Side-chain substitutions in a nanobody against an Enterobacteriaceae prophage protein

The surface that the nanobody covered on its target, a prophage protein from Enterobacteriaceae, was made of helices and adjoining loops bearing a mixture of aliphatic, aromatic and polar side chains. Every structure and outcome described here was predicted, and none was measured.

Target sequence: MKMGGVMRDDRFNSLKQEFSGVPDDAADALSSMPELIRAAFFLLSTREYKSTGLDVLNIAADYADFVTEVILRKTTDGD

Starting nanobody sequence: ELQLVESGGGLVQAGGSLTVSCAASGFTSSTDGVHWSRQAPGKERELVATIVPFDWRIYADTVKGRFTISRDNAKNTLYLQMNSLKPEDTAMYYCARLVEGRNPRDYWGQGTQVTVSG

Predicted complex (target, then binder):
């Protein structure tokens, strides 16, 4: 059980509202993470885009948290 | 291997519009991780725009509000629509793929020249 109960949901829902194509399930989210990480790495290595690269990296981390939560929820709820 | 071909450049008056295209072909003919950069004479190459997953479109501050990046995955083509063009936008425009751990210059196309007069 998450303390406070809202932290993942708030940030993930913000992502869903700001970006089109945000996937609803863990498998689709996981398939996008390599491209997010590569984009973050490129932007971090590009002058004037370091801050944006950190933002993309943070979004990739949020997606990792989302995938983890979905997997844990299935394990807890389903069996 | 991956080939990227830019097209659509030309001469345009200040305030005008132009769309450039980047067609991906080869073994993995996808525009995933492909971005637009430009280089003016005597200046360093700079990132102009990219699309990252979830259709997140990232632009250089100098082109925000004037340029729109888009893609057509069925045609494996990336577009840059440039509006309200200024003389400072004059440059060779390149598409390039973000490739894990590799030199970006190895995957740049020939470029397409955009010249803004006025």

Residues were numbered sequentially along each chain, without an antibody scheme. In the starting model, the binder's second complementarity-determining region (CDR2) supplied much of the interface through Val52, Pro53, Phe54, Asp55, Trp56 and Ile58. His35 of CDR1, Leu98 of CDR3 and Leu47 of the framework gathered around target Phe42.

Against the starting design, Leu98→Tyr likely won on binding. Both side chains lay against target Ala39 and Phe42, so the broader aromatic ring may simply have covered that patch better. Binder Phe54 lost a backbone hydrogen bond to target Ser20, but this design became the running best.

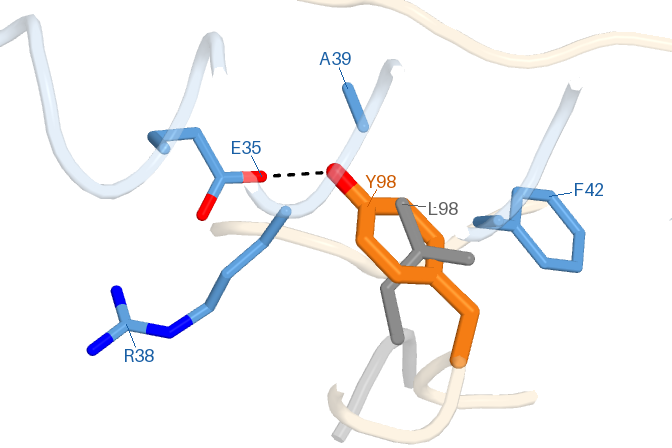
Leu98→Tyr near target Ala39 and Phe42, with the old side chain in gray, the new one in orange and target residues in blue. These views use one predicted model apiece and draw its polar contacts as dashes; the discussion ignores those that don't recur across predictions.

The predicted consequence of Asp55→Asn in CDR2 was preserved binding. In the running best, the aspartate only grazed target Ser20, and asparagine made no lasting contact, which suggested that the charge mattered little. The binder kept Asp55.

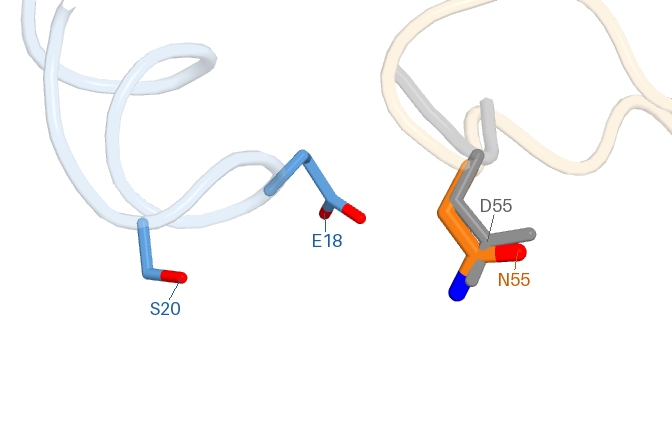
Asp55→Asn beside target Glu18 and Ser20.

The Ile58→Leu design showed a loss in predicted affinity. Isoleucine had rested on target Tyr49 and Thr52, whereas the leucine variant could not be placed reliably. Because the two residues are isomers, the position of the branch probably mattered. Ile58 stayed.

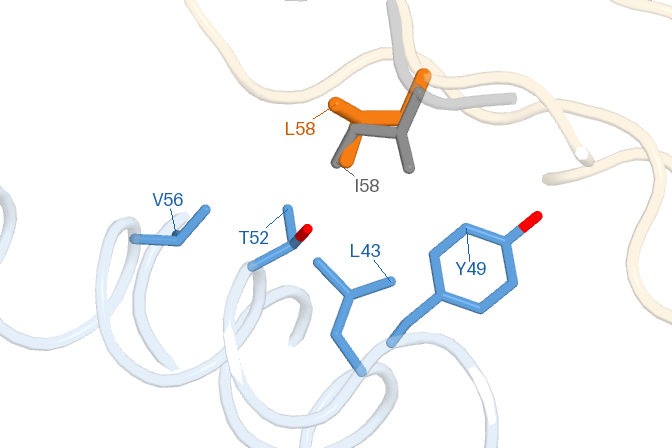
Ile58→Leu among target Leu43, Tyr49, Thr52 and Val56.

Applied to this binder, Phe54→Ile was predicted to be highly detrimental to binding. The ring had occupied a largely nonpolar pocket formed by target Phe19, Val22, Pro23, Ser32, Leu36, Ile59 and Tyr63. No dependable complex emerged with isoleucine, which was presumably too short to span that space.

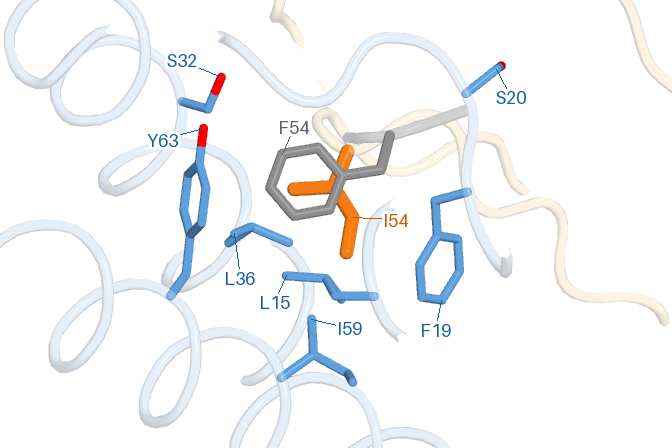
Phe54→Ile laid onto the earlier design's pose, with target Phe19, Leu36, Ile59 and Tyr63.

Against the running best, Ile58→Glu likely lost heavily on binding. The variant's placement was uncertain, but a carboxylate would be costly to strip of water where isoleucine had met target Tyr49 and Thr52. That could explain why the setback exceeded the one with leucine.

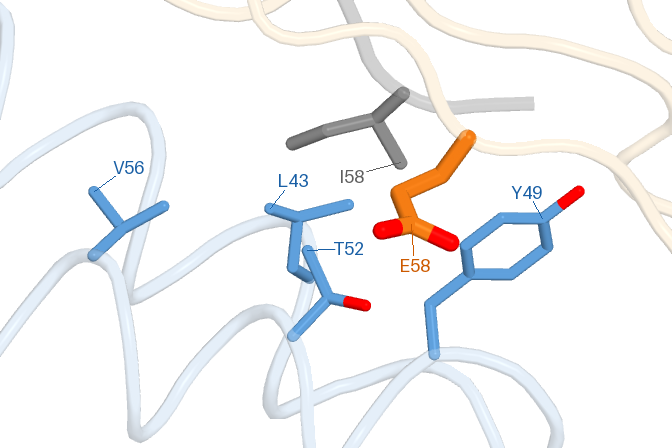
Ile58→Glu near target Tyr49 and Thr52.

The expected consequence of His35→Asn was weakened binding. Histidine had leaned on target Phe42, and the replacement gave no trustworthy model of the complex. Asparagine can mimic some of histidine's hydrogen bonding, so the missing ring surface was a plausible cause.

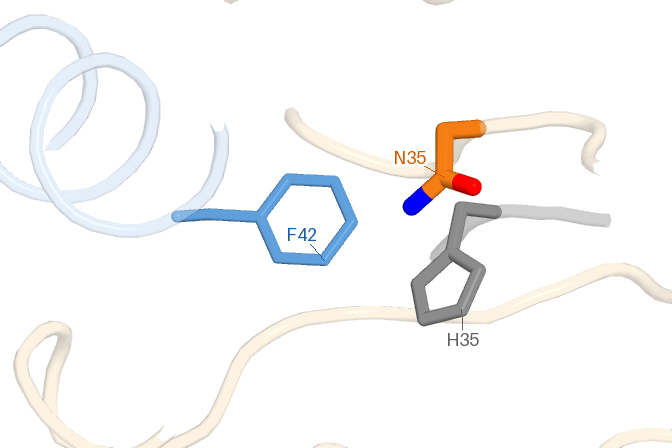
His35→Asn next to target Phe42.

The Trp56→Met design was about level with the running best in predicted affinity. Tryptophan had touched target Phe19, Asp55, Val56 and Ile59, while methionine reached only Phe19 and Ile59. A long, flexible nonpolar chain apparently supplied the contacts that counted most. With no clear gain, Trp56 remained.

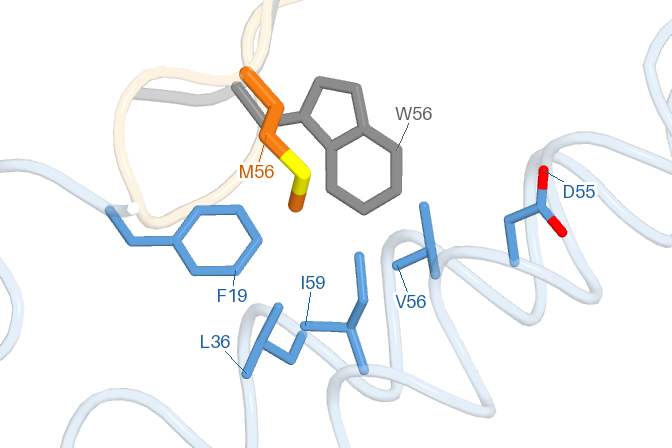
Trp56→Met with target Phe19, Asp55, Val56 and Ile59.

Tyr98→Lys was predicted to harm binding severely. It replaced the ring on target Ala39 and Phe42 with a narrow chain ending in a positive charge, and the binder's position became uncertain. Lysine was probably a poor cover for this nonpolar patch.

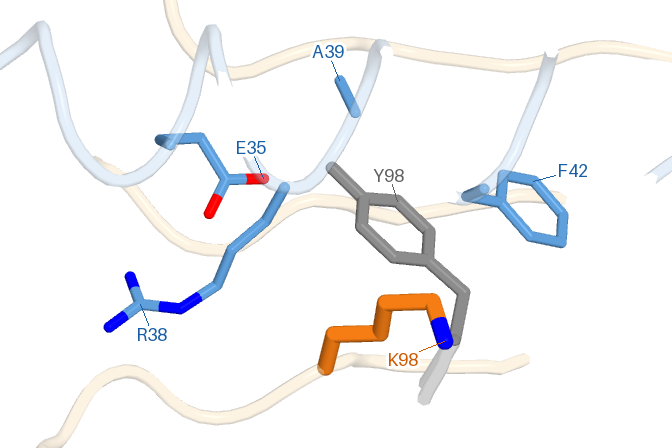
Tyr98→Lys laid onto the earlier design's pose, near target Arg38, Ala39 and Phe42.

Compared with the running best, Phe54→Leu likely fell far behind on binding. No reliable arrangement replaced the ring's contacts with target Phe19, Leu36, Tyr63 and their neighbors. Leucine branches farther from the backbone than isoleucine, yet both fared badly, suggesting that the pocket needed more than hydrophobicity.

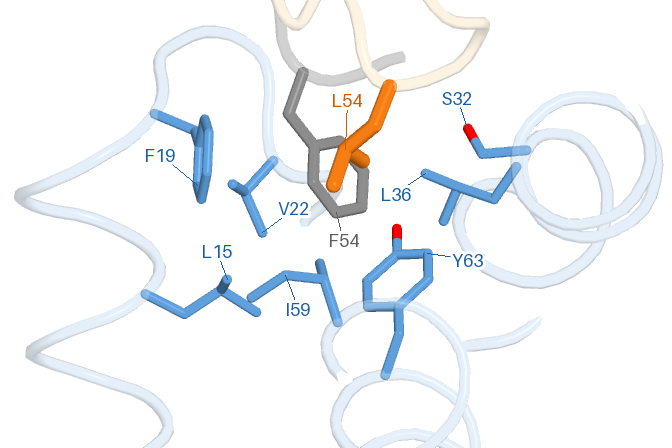
Phe54→Leu laid onto the earlier design's pose, amid target Phe19, Val22, Leu36 and Tyr63.

The modelled consequence of Pro53→Ser was greatly weakened binding. Proline had sat against target Glu35 and Leu36, and the serine variant could not be positioned with confidence. Serine offers less nonpolar surface and frees the backbone, which may have unsettled the neighboring binder residue, Phe54.

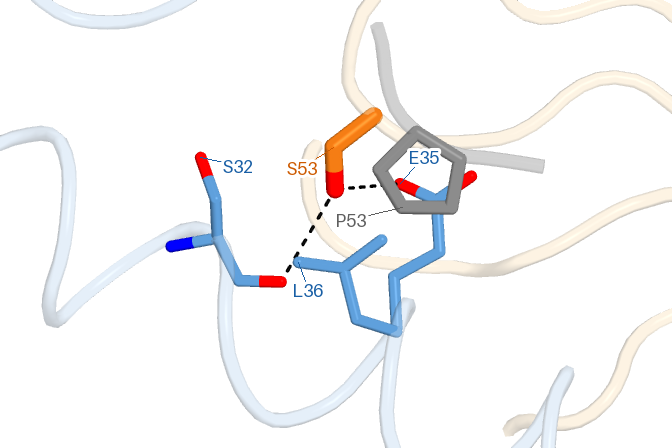
Pro53→Ser beside target Ser32, Glu35 and Leu36.

The Phe54→Met design suffered a large loss in predicted affinity. Its contacts could not be established, but methionine presumably lacked the flat, rigid shape that had fitted among target Phe19, Leu36 and Tyr63. A side chain tolerated at binder position 56 thus did not serve at position 54.

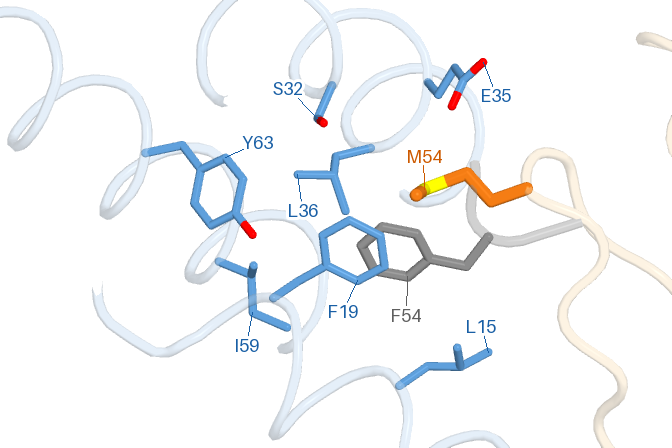
Phe54→Met among target Leu15, Phe19, Leu36, Ile59 and Tyr63.

Applied to the running best, Val52→Ile was predicted to benefit binding. Valine had contacted only target Ala39, whereas isoleucine kept that contact and also reached target Val56. The extra carbon probably filled a small nonpolar gap. Ile52 was carried forward alongside Tyr98.

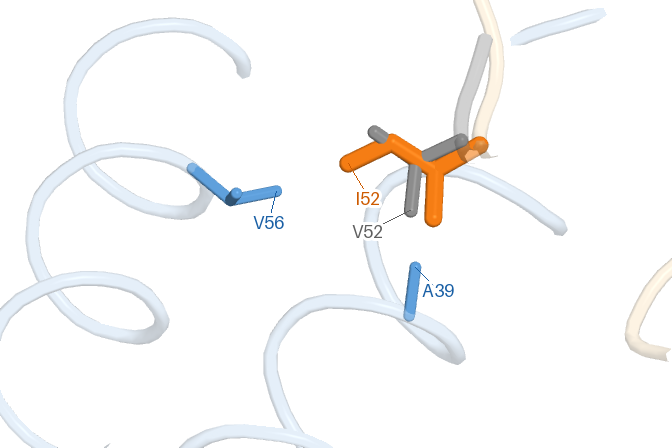
Val52→Ile with target Ala39 and Val56.

Against the new running best, Pro53→Ala likely lost by a wide margin. Alanine still touched target Glu35 and Leu36, but the binder shifted. It gained contacts with target Ser32, Phe41 and Leu43, while its Trp56 left target Asp55 and its Tyr98 left target Arg38 and Ala39. As with serine, the result suggested that proline helped set the loop's geometry.

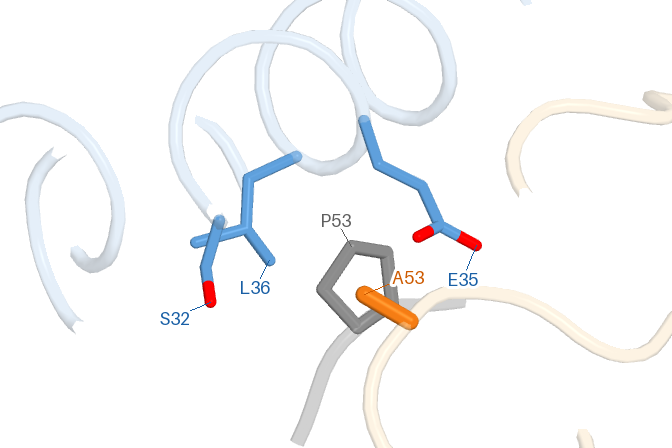
Pro53→Ala near target Ser32, Glu35 and Leu36.

The computed consequence of Trp56→Val was much weaker binding. Tryptophan had stretched across target Phe19, Asp55, Val56 and Ile59, and the valine design had no well-defined bound position. Short and branched, valine probably lacked the reach that methionine had retained.

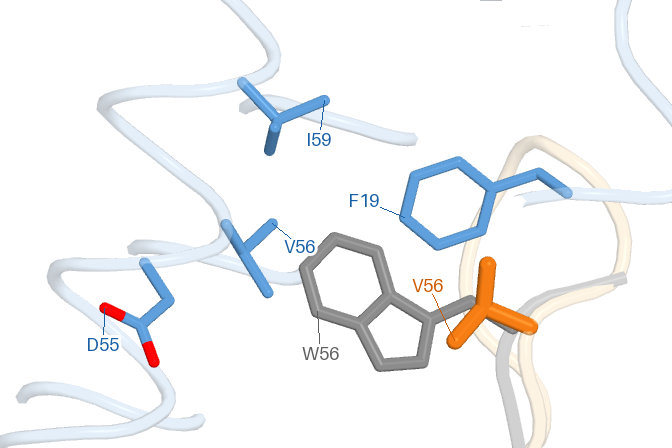
Trp56→Val laid onto the earlier design's pose, with target Phe19, Asp55, Val56 and Ile59.

For Pro53→Lys, predicted affinity fell sharply. Lysine might in principle have paired with target Glu35, which proline had touched, but no credible complex resulted. The similar outcomes with serine, alanine and lysine pointed to a need for the proline ring itself.

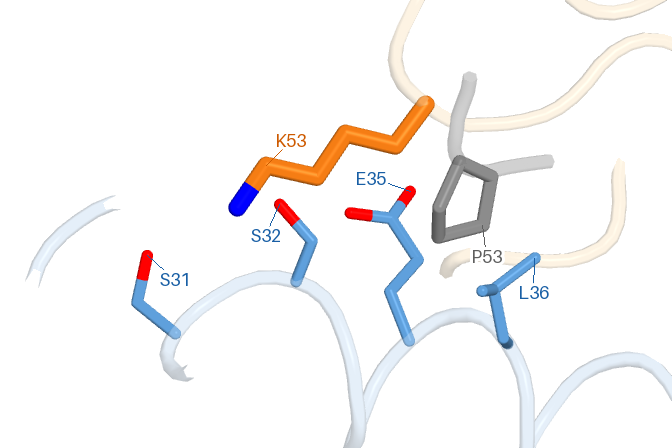
Pro53→Lys alongside target Ser31, Ser32, Glu35 and Leu36.

Ile52→Pro was predicted to be strongly detrimental to binding. Isoleucine had bridged target Ala39 and Val56, while the variant's contacts remained unresolved. Proline has less reach and no backbone amide hydrogen, so it may have both reopened the gap and distorted CDR2.

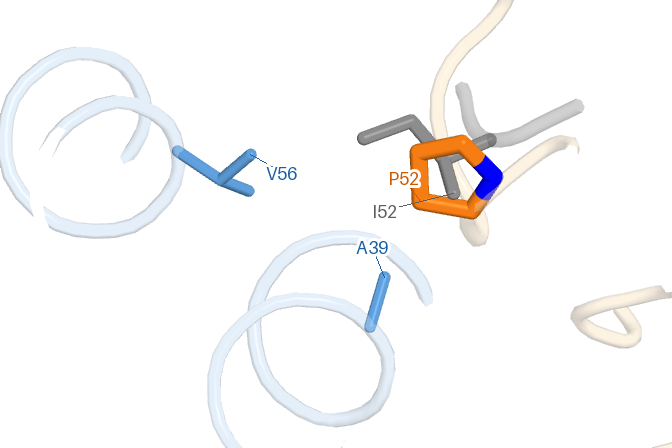
Ile52→Pro laid onto the earlier design's pose, near target Ala39 and Val56.

Against the running best, Gly33→Pro in CDR1 likely won on binding. Glycine had only brushed target Glu35, whereas proline settled against target Arg38 and Phe42. Binder Thr31 gained a contact with target Glu35 and a hydrogen bond to Arg38, and binder Asp32 formed a salt bridge with the same arginine. The ring may have held CDR1 in a shape suited to these pairings. They apparently outweighed the loss of the backbone hydrogen bond from binder Leu47 to target Tyr49, and of contacts from binder Trp56 and Tyr98 to target Asp55 and Arg38, respectively. Pro33 was carried forward.

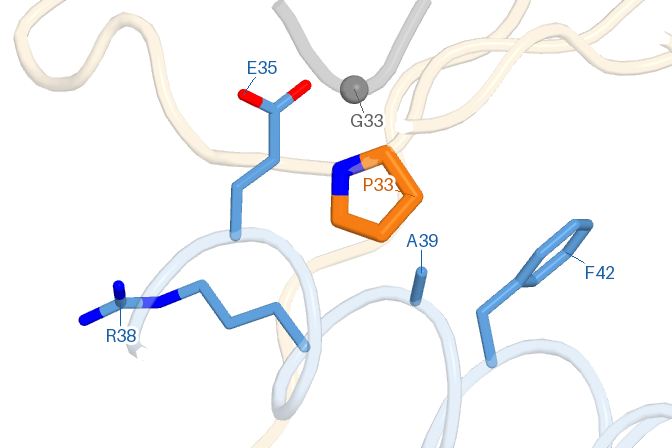
Gly33→Pro among target Glu35, Arg38, Ala39 and Phe42.

The predicted consequence of Tyr98→Leu, a return to the starting residue, was greatly weakened binding. Tyrosine by then covered target Phe41 and Phe42, but leucine reached only Phe42. Binder Asp32 also lost its salt bridge with target Arg38, and binder Phe54 parted from target Leu15, suggesting that the tyrosine helped seat the wider interface.

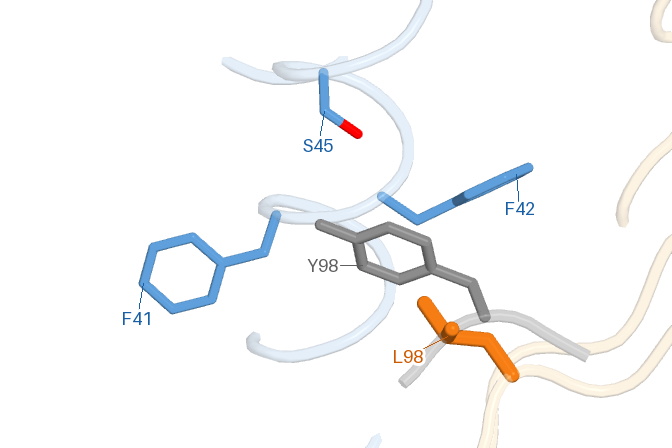
Tyr98→Leu beside target Phe41, Phe42 and Ser45.

The best design overall carried Gly33→Pro + Val52→Ile + Leu98→Tyr. It was predicted to bind far better than the start, although its interface was modelled with only moderate confidence.

Final nanobody sequence: ELQLVESGGGLVQAGGSLTVSCAASGFTSSTDPVHWSRQAPGKERELVATIIPFDWRIYADTVKGRFTISRDNAKNTLYLQMNSLKPEDTAMYYCARYVEGRNPRDYWGQGTQVTVSG

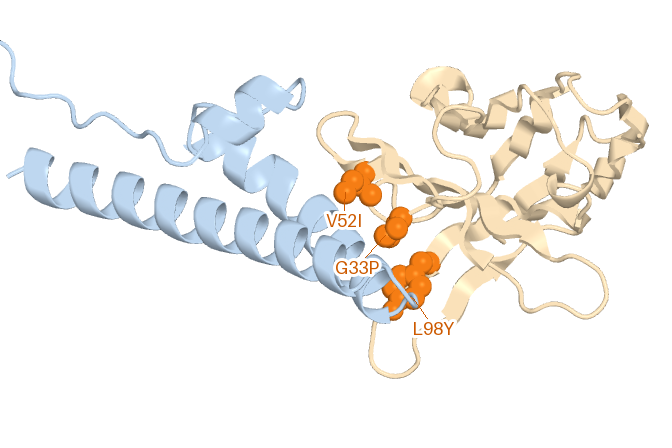
The whole final complex, with the target in pale blue, the binder in pale orange and the substituted side chains Pro33, Ile52 and Tyr98 as orange spheres.

Taken together, the predictions favored a closely fitted nonpolar CDR2. The binder did best with Phe54 in the pocket around target Phe19, Leu36 and Tyr63, a rigid Pro53 beside it, Ile52 reaching target Ala39 and Val56, and Ile58 against target Tyr49. Binder position 56 called for a long hydrophobic side chain, either tryptophan or methionine, while position 55 accepted aspartate or asparagine. Around target Phe42, the models preferred the rings of binder Pro33, His35 and Tyr98. In the final model, salt bridges bordered this core, joining binder Asp32 and Glu100 to target Arg38 and binder Arg71 to target Glu35, though no substitution tested them directly. The predictions argued against nonaromatic residues at binder positions 54 and 98, replacement of Pro53, proline at 52, valine at 56, asparagine at 35, and leucine or especially glutamate at 58.